Designing an antibody against the PUB22 U-box domain

The surface this antibody covers is made mostly of loops, bordered by parts of helices and a short strand, and it mixes hydrophobic side chains with charged ones. It belongs to the U-box domain of PUB22, an E3 ubiquitin ligase from Arabidopsis thaliana.

Target sequence: EIPSFFLCPISLDIMKDPVIVSTGITYDRESIEKWLFSGKKNSCPVTKQVITETDLTPNHTLRRLIQSWCTLNASY

Starting antibody Fv: VH: QVQLVQSGAEVKKPGASVKVSCKASGYDDDFYFMHWVRQAPGQRLEWMGWIRLDNGKTRYSQKFQDRVTITRDTSTTTAYMELSSLRSEDTAVYYCALGEVGRSGGGLNIWGQGTMVTVSS VL: DIVMTQSPDSLAVSLGERATINCKSSQSLLWENTNKYYLAWYQQKPGQPPNLLIYWASTRASGVPDRFSGSGSGTDFTLTISSLQAEDVAVYYCHQSYSEPYTFGGGTKVEIK

The predicted pose of the binder on its target:
Amino acid sequence: EIPSFFLCPISLDIMKDPVIVSTGITYDRESIEKWLFSGKKNSCPVTKQVITETDLTPNHTLRRLIQSWCTLNASY
Amino acid sequence: QVQLVQSGAEVKKPGASVKVSCKASGYDDDFYFMHWVRQAPGQRLEWMGWIRLDNGKTRYSQKFQDRVTITRDTSTTTAYMELSSLRSEDTAVYYCALGEVGRSGGGLNIWGQGTMVTVSS
Amino acid sequence: DIVMTQSPDSLAVSLGERATINCKSSQSLLWENTNKYYLAWYQQKPGQPPNLLIYWASTRASGVPDRFSGSGSGTDFTLTISSLQAEDVAVYYCHQSYSEPYTFGGGTKVEIK
Repeated sequence: EIPSFFLCPISLDIMKDPVIVSTGITYDRESIEKWLFSGKKNSCPVTKQVITETDLTPNHTLRRLIQSWCTLNASY
Repeated sequence: QVQLVQSGAEVKKPGASVKVSCKASGYDDDFYFMHWVRQAPGQRLEWMGWIRLDNGKTRYSQKFQDRVTITRDTSTTTAYMELSSLRSEDTAVYYCALGEVGRSGGGLNIWGQGTMVTVSS
Repeated sequence: DIVMTQSPDSLAVSLGERATINCKSSQSLLWENTNKYYLAWYQQKPGQPPNLLIYWASTRASGVPDRFSGSGSGTDFTLTISSLQAEDVAVYYCHQSYSEPYTFGGGTKVEIK
């Protein structure tokens, strides 16, 4: 039921703060920061290419789409 | 290198419960999701659910939702799968398996040796 | 639930010859965010757990011989063993991890002719 593009590839949860990394993949901020900072990783989980926390760009359009979808479906 | 070692074979009567353990050794944070998969004799593999090892969050296949409980003990790096109200059709080999972080890994690359659970009267 | 249909149910192939196994899903396995197909292939020998061969439809898992390859897109996927060896006798399963519940194909038993 939940559109797959709204799910974080790391957590499998609906993203609250979607951010785009330099490889073009969108993750939830909390999840990708945990991966990079707490996990001491320096690469995109999907592409394996090197990224850093300074390369996290908010995906404002996706955030608004997710918020709109959640409002229409009330239970999210 | 991560290894998964499961508890031994079990024989149960209908209506009982079984709790299978799966101990991870050599664990690192790349293995966030532990899955449980079963295989009845001569049949295909069947996914039962997963648990996130970092926070204990679970998801279950709807088929098993009312009867399965997956838990973990972080102090021993052990996960448990409990299946209640057993029936003869629950006779199967039960596997634990690790998948890398969410969907980023794409496959189940570490498997336990399997635990045979036989349900007979 | 996504239905995974494998063909054939069994396959006999001469040593050194090509084996081809097909898998069809009841819906697309493409996750647009990652641009990956969440389709995997597993090998299982009697009395053993499954062994991951291929993930993301075409990516070979670590330690898997080059003779194993995966291809396909959308809903149609293929596992190819380019030159069958004696140790390749097993049952092969496709598996989708796109949508819960994750589901397996019915398996294809590969034997030496």

All structures and effects on binding described here are computed predictions, not measurements. Antibody residues are marked VH or VL, and numbering runs sequentially along each chain instead of following an antibody scheme. Each variant is made from, and compared with, the working design, meaning the best one so far.

What happens with VH R52N and VL N33H/T34F together? The variant is predicted to bind far worse and is set aside. In the starting design, VH R52 in CDR-H2 lies near the like charge of target K34. In CDR-L1, VL N33 touches target F5 and T26 and hydrogen bonds to the T26 backbone, while VL T34 rests against target P9 and V46. The variant cannot be placed reliably on the target, and no single replacement can be blamed.

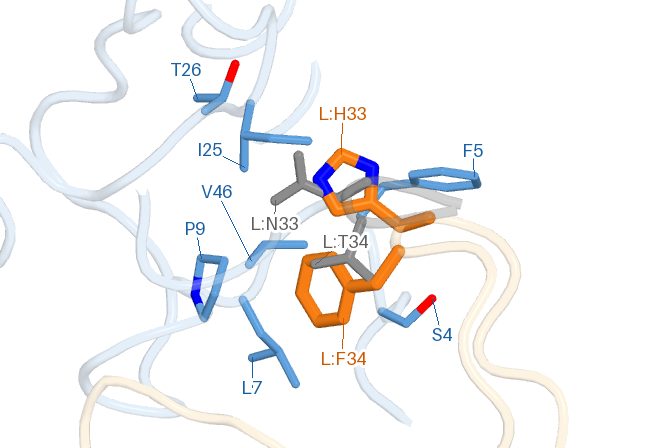
VL N33H/T34F near target F5, P9, T26 and V46, with old side chains gray, new ones orange and target residues blue. Throughout, dashed lines are the polar contacts of just the one model drawn; the text follows the consensus of the predictions, so the two can differ.

How does VL E32L in CDR-L1 fare? It is superior by the score and becomes the working design. Both the glutamate and the leucine lie against target F5. The likely gain is in chemistry, since a nonpolar side chain suits a phenyl ring better than a carboxylate that prefers water.

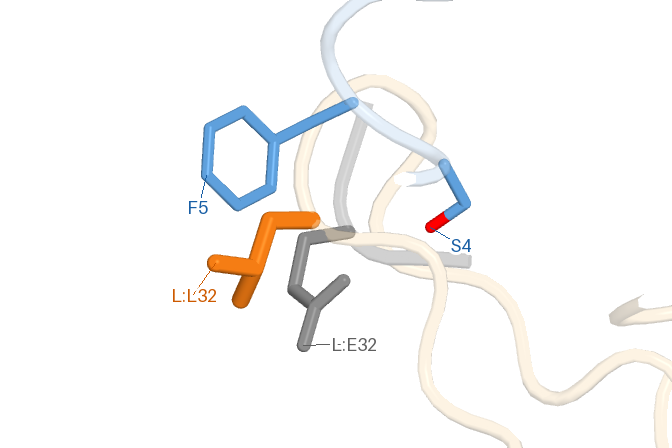
VL E32L beside target S4 and F5.

What comes of VH F31W/G102F with VL W31R? Predicted binding is far worse, so the working design stands. Beforehand, VH F31 in CDR-H1 grazes target G39, and VH G102 in CDR-H3 grazes target P9, I10, P45 and V46. VL W31 in CDR-L1 covers target S4, L7 and L12 and hydrogen bonds to the S4 backbone. Added bulk or a charge on that largely nonpolar patch could be responsible, but there is no dependable structure to check.

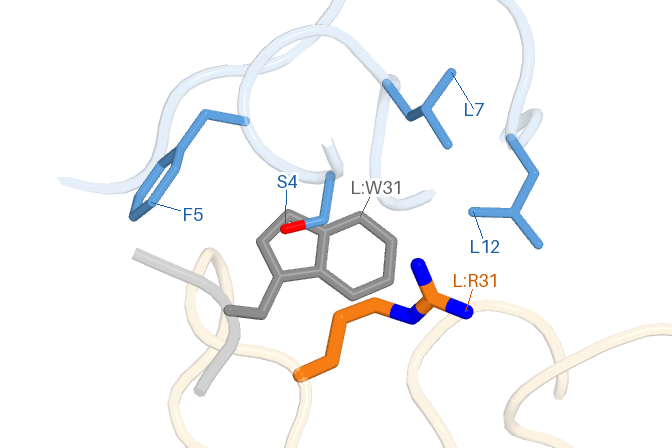
VL W31R with target S4, F5, L7 and L12.

What does VH F33Y do in CDR-H1? This variant is inferior by the score and is dropped. The tyrosine keeps the phenylalanine's contact with target L12 and adds hydrogen bonds to the backbone of target I10 and S11. The contacts do not explain the decline, a reminder that extra hydrogen bonds need not improve a design.

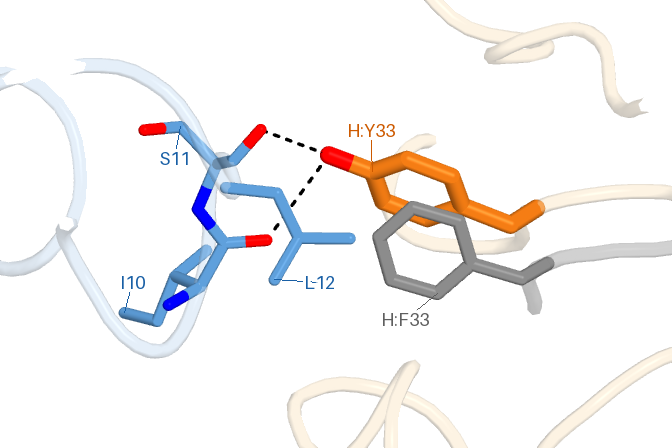
VH F33Y next to target I10, S11 and L12.

How does the design respond to VH G102E in CDR-H3? It is predicted to bind better, and the replacement is carried forward. Where glycine only brushes the surface, glutamate lies against target W35 and P45 and forms a salt bridge with target K48. VH R52 also gains a hydrogen bond to the target I10 backbone. The side chain plausibly fits because its slender stem can lie along the rings while its tip reaches a positive charge.

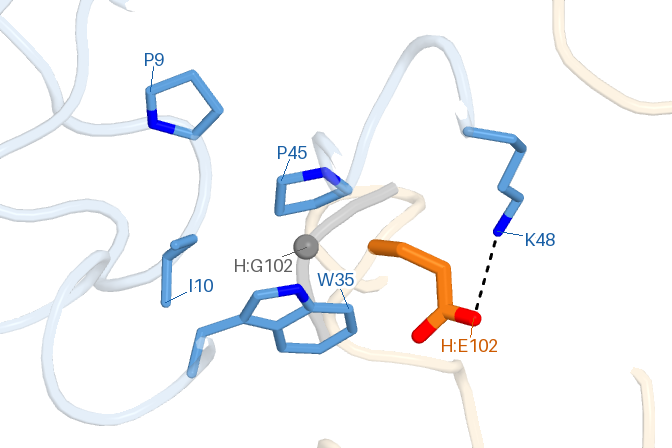
VH G102E among target P9, I10, W35, P45 and K48.

Does VL T34V in CDR-L1 change anything? The score is about level, and threonine stays. Valine has nearly the same shape and meets the same target residues, P9 and V46, although VL K36 loses its contact with target V46. The threonine hydroxyl appears to matter little here.

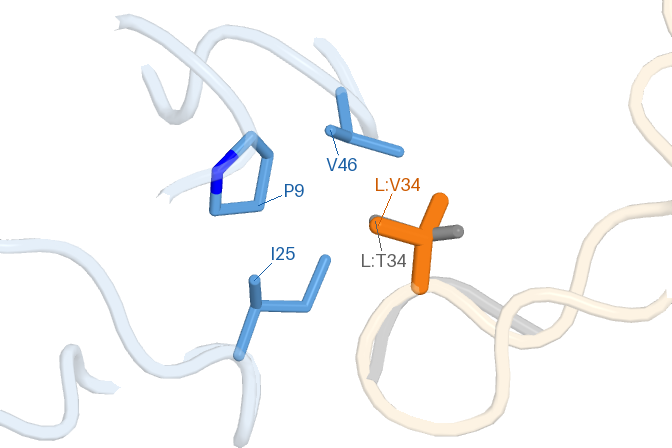
VL T34V with target P9, I25 and V46.

What follows from VH E102I? The variant is far inferior by the score, so glutamate remains. Isoleucine makes no lasting contact, giving up target W35, P45 and K48. The losses spread: VH F31 leaves target K41, VH V101 leaves target W35, and VH R52 loses its bond to target I10. This suggests that the replacement disturbs how the surrounding loops sit.

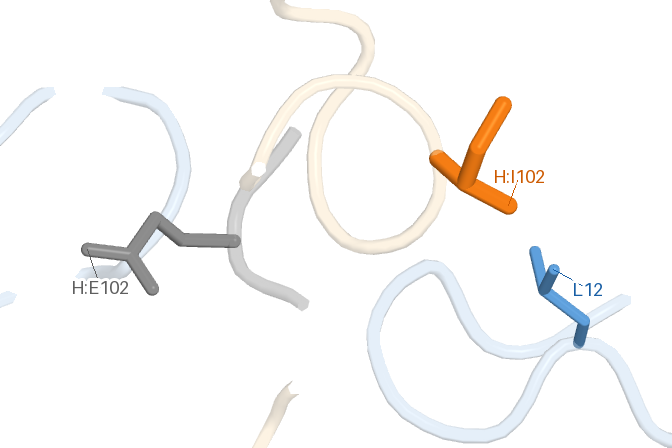
VH E102I near target L12, with the old binder laid onto the new pose.

How do VH K57R and VL W31N/Y98H perform together? They are predicted to bind worse and are not kept. In CDR-H2, arginine preserves the lysine's salt bridge to target D13 and also presses against that residue. VL W31 spans target S4, L7, C8, P9 and L12, whereas asparagine only skims S4 and F5. In CDR-L3, histidine loses the tyrosine's hydrogen bond and most of its contact with target S4. The thinner VL contact is a possible cause, though the effects cannot be separated.

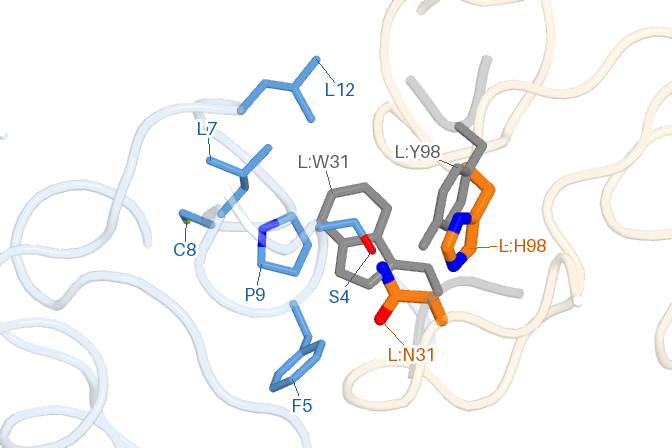
VL W31N/Y98H facing target S4, F5, L7, C8, P9 and L12.

What is the effect of VL N33Q in CDR-L1? Predicted binding becomes far worse, and asparagine is retained. The longer glutamine keeps the contact and backbone hydrogen bond at target T26 and also reaches target F5 and P9. Across the interface, however, VH F31 loses target K41 and VH R52 loses its bond to target I10. One extra methylene may shift the whole antibody, although the local contacts alone do not account for so large a drop.

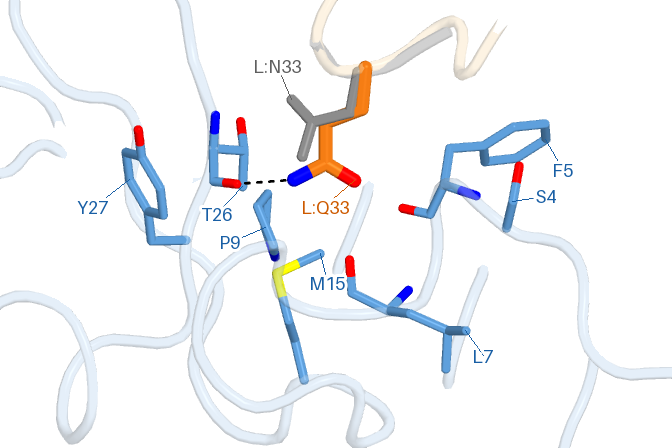
VL N33Q near target F5, P9 and T26.

Where does VH E102V with VL W31N/Y102W land? It scores about the same, leaving the working design unchanged. VH V102 keeps target W35 but loses P45 and the K48 salt bridge, and VL N31 trades the tryptophan's broad coverage for a light touch on target S4 and F5. In CDR-L3, VL Y102 just reaches target L12, while its replacement holds no stable contact. VH F33 gains target S11 and VH S104 gains target P9, but VH F31, R52 and V101 all lose contacts. These changes do not explain the level result.

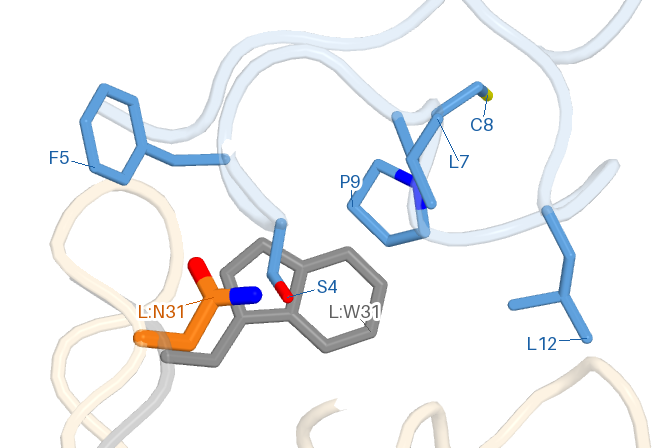
VL W31N alongside target S4, F5, L7, C8, P9 and L12.

What about VH R59I in CDR-H2? By the score it is far inferior, and it is discarded. Arginine supplies a hydrogen bond to the target L12 backbone and a salt bridge to target D13, and isoleucine can make neither. VH R52 switches from target I10 to D13, VH F31 moves from target K41 to I10, and VL W31 loses its bond to target S4. The rearrangement apparently cannot substitute for a long, positive side chain here.

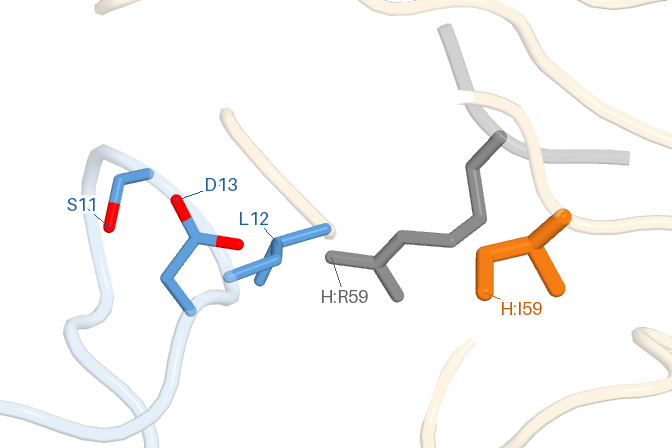
VH R59I beside target S11, L12 and D13.

How does VH D29Y/F33V with VL W31L turn out? This combination is predicted to bind far worse and is left behind. It removes the CDR-H1 aspartate that pairs with target K41, the phenyl ring on target L12, and the tryptophan spread over target S4, L7, C8, P9 and L12. Any of these could matter, and no trustworthy placement emerges to show what the new residues do.

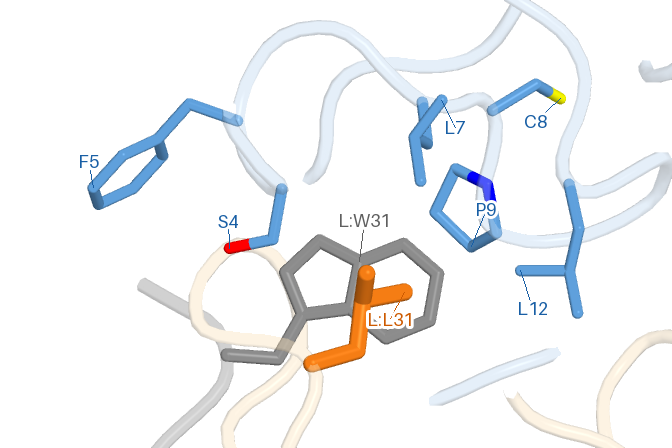
VL W31L with target S4, F5, L7, C8, P9 and L12.

What results from VH E100R/N109S with VL Y98H? The variant is superior by the score, and all three replacements enter the working design. In CDR-H3, VH E100 has no stable target contact, and the arginine replacing it sits near the like charge of target K41. VH position 109 makes no lasting contact before or after. VL H98 only grazes target S4, giving up the tyrosine's hydrogen bond, while VH R52 and VL W31 lose their bonds to the target backbone. The contacts do not explain the gain, and no one replacement can take the credit.

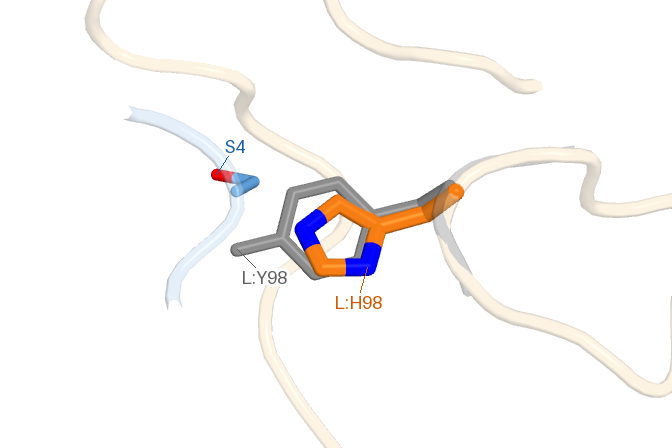
VL Y98H next to target S4.

How does VH F33Y behave in this new background? Predicted binding is essentially unchanged, so phenylalanine stays. Tyrosine again keeps the contact with target L12 and adds bonds to the backbone of target I10 and S11. In neither background does this help, perhaps because stripping water from the hydroxyl costs at least as much as the bonds return.

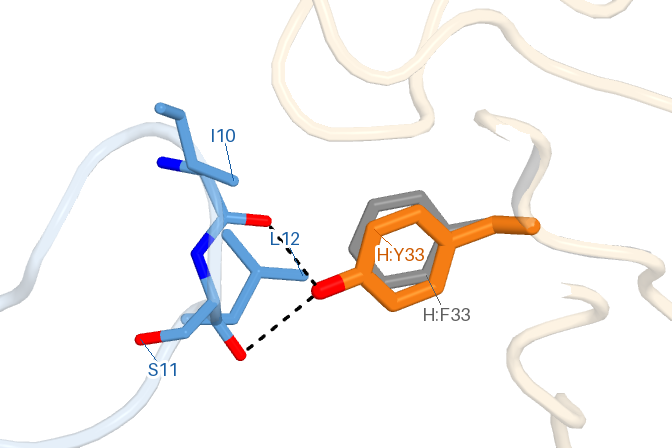
VH F33Y with target I10, S11 and L12.

What does VH V101F bring to CDR-H3? It ties roughly with the working design and is not adopted. Valine touches target I10 and W35, but the larger ring touches only I10. Nearby, the salt bridge to target D13 passes from VH R59 to VH R52, which also approaches the like charge of target K34. The extra bulk seems to reshuffle contacts without a net benefit.

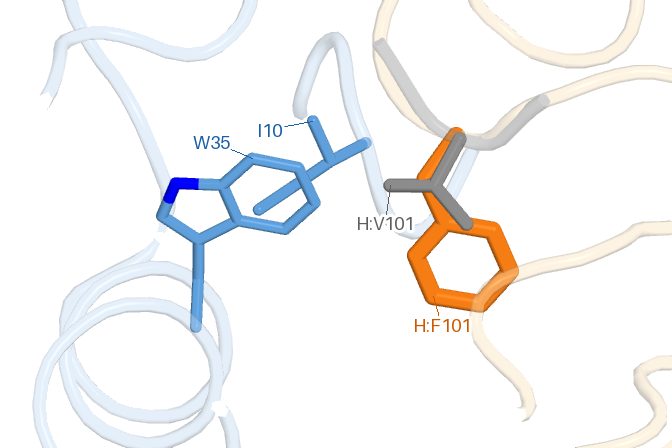
VH V101F near target I10 and W35.

What happens when VH D54N joins VL N33Y/T34A? The result is far inferior by the score and is not kept. In the working design, VH D54 in CDR-H2 forms a salt bridge with target K34, VL N33 bonds to the target T26 backbone, and VL T34 meets target P9 and V46. The variant's position is too uncertain to read, so the lost charge and the bulky tyrosine are only candidate causes.

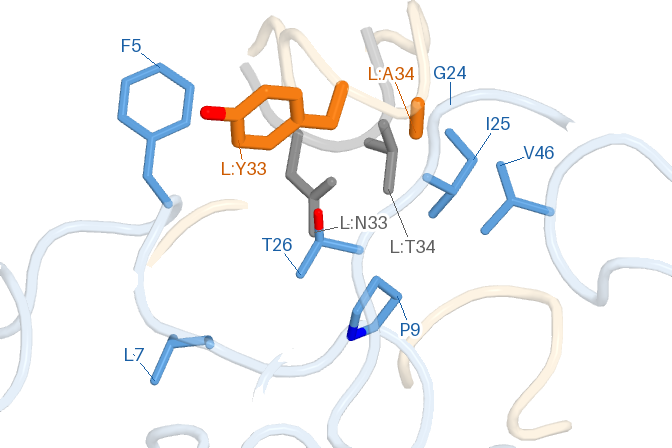
VL N33Y/T34A among target F5, P9, T26 and V46.

How does VL W31N fare on its own? It is predicted to bind far worse, and tryptophan stays. The large ring covers target S4, L7, P9 and L12, whereas asparagine hardly reaches S4. Despite some new contacts elsewhere, VL N33 no longer lies against target T26, and VL K36 and W56 come away from target V46. The ring probably helps seat VL in this design. Its value seems to depend on context, since the same replacement appears in one combination that scores worse and another that scores level.

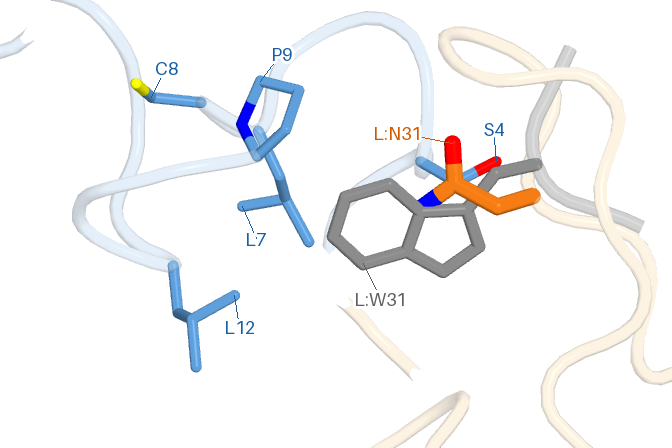
VL W31N beside target S4, L7, C8, P9 and L12.

The best design overall carries VH E100R/G102E/N109S and VL E32L/Y98H. It is predicted to bind far better than the starting antibody, and its interface is modelled with confidence.

Final design: VH: QVQLVQSGAEVKKPGASVKVSCKASGYDDDFYFMHWVRQAPGQRLEWMGWIRLDNGKTRYSQKFQDRVTITRDTSTTTAYMELSSLRSEDTAVYYCALGRVERSGGGLSIWGQGTMVTVSS VL: DIVMTQSPDSLAVSLGERATINCKSSQSLLWLNTNKYYLAWYQQKPGQPPNLLIYWASTRASGVPDRFSGSGSGTDFTLTISSLQAEDVAVYYCHQSHSEPYTFGGGTKVEIK

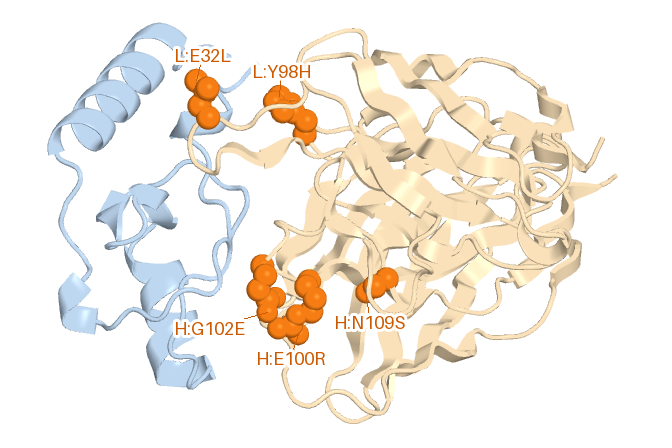
The whole final complex, with the target pale blue, the binder pale orange and side chains that differ from the start as orange spheres.

What, then, does this target want from a binder? The predictions favor nonpolar cover for its exposed hydrophobic residues: tryptophan at VL 31 over target L7, P9 and L12, and leucine at VL 32 on target F5. VH F33 and W50 add aromatic rings on target L12, VH V101 meets target I10 and W35, and a small branched residue, threonine or valine, serves at VL 34 against target P9 and V46.

Among the polar positions, the predictions favor arginine at VH 59 for target D13 and the L12 backbone, asparagine at VL 33 for the target T26 backbone, and glutamate at VH 102 against target W35 and P45. That glutamate's salt bridge to target K48 is absent from the final model, so charge may be only part of its value. The final design also pairs VH D29, D54 and K57 with target K41, K34 and D13 respectively, though none is tested alone. VH R100, VH S109 and VL H98 are supported only as a group.

The replacements to avoid, by these predictions, are isoleucine at VH 59 or 102, a longer side chain at VL 33, and in most settings the loss of tryptophan at VL 31. A hydroxyl at VH 33 or more bulk at VH 101 brings no predicted gain.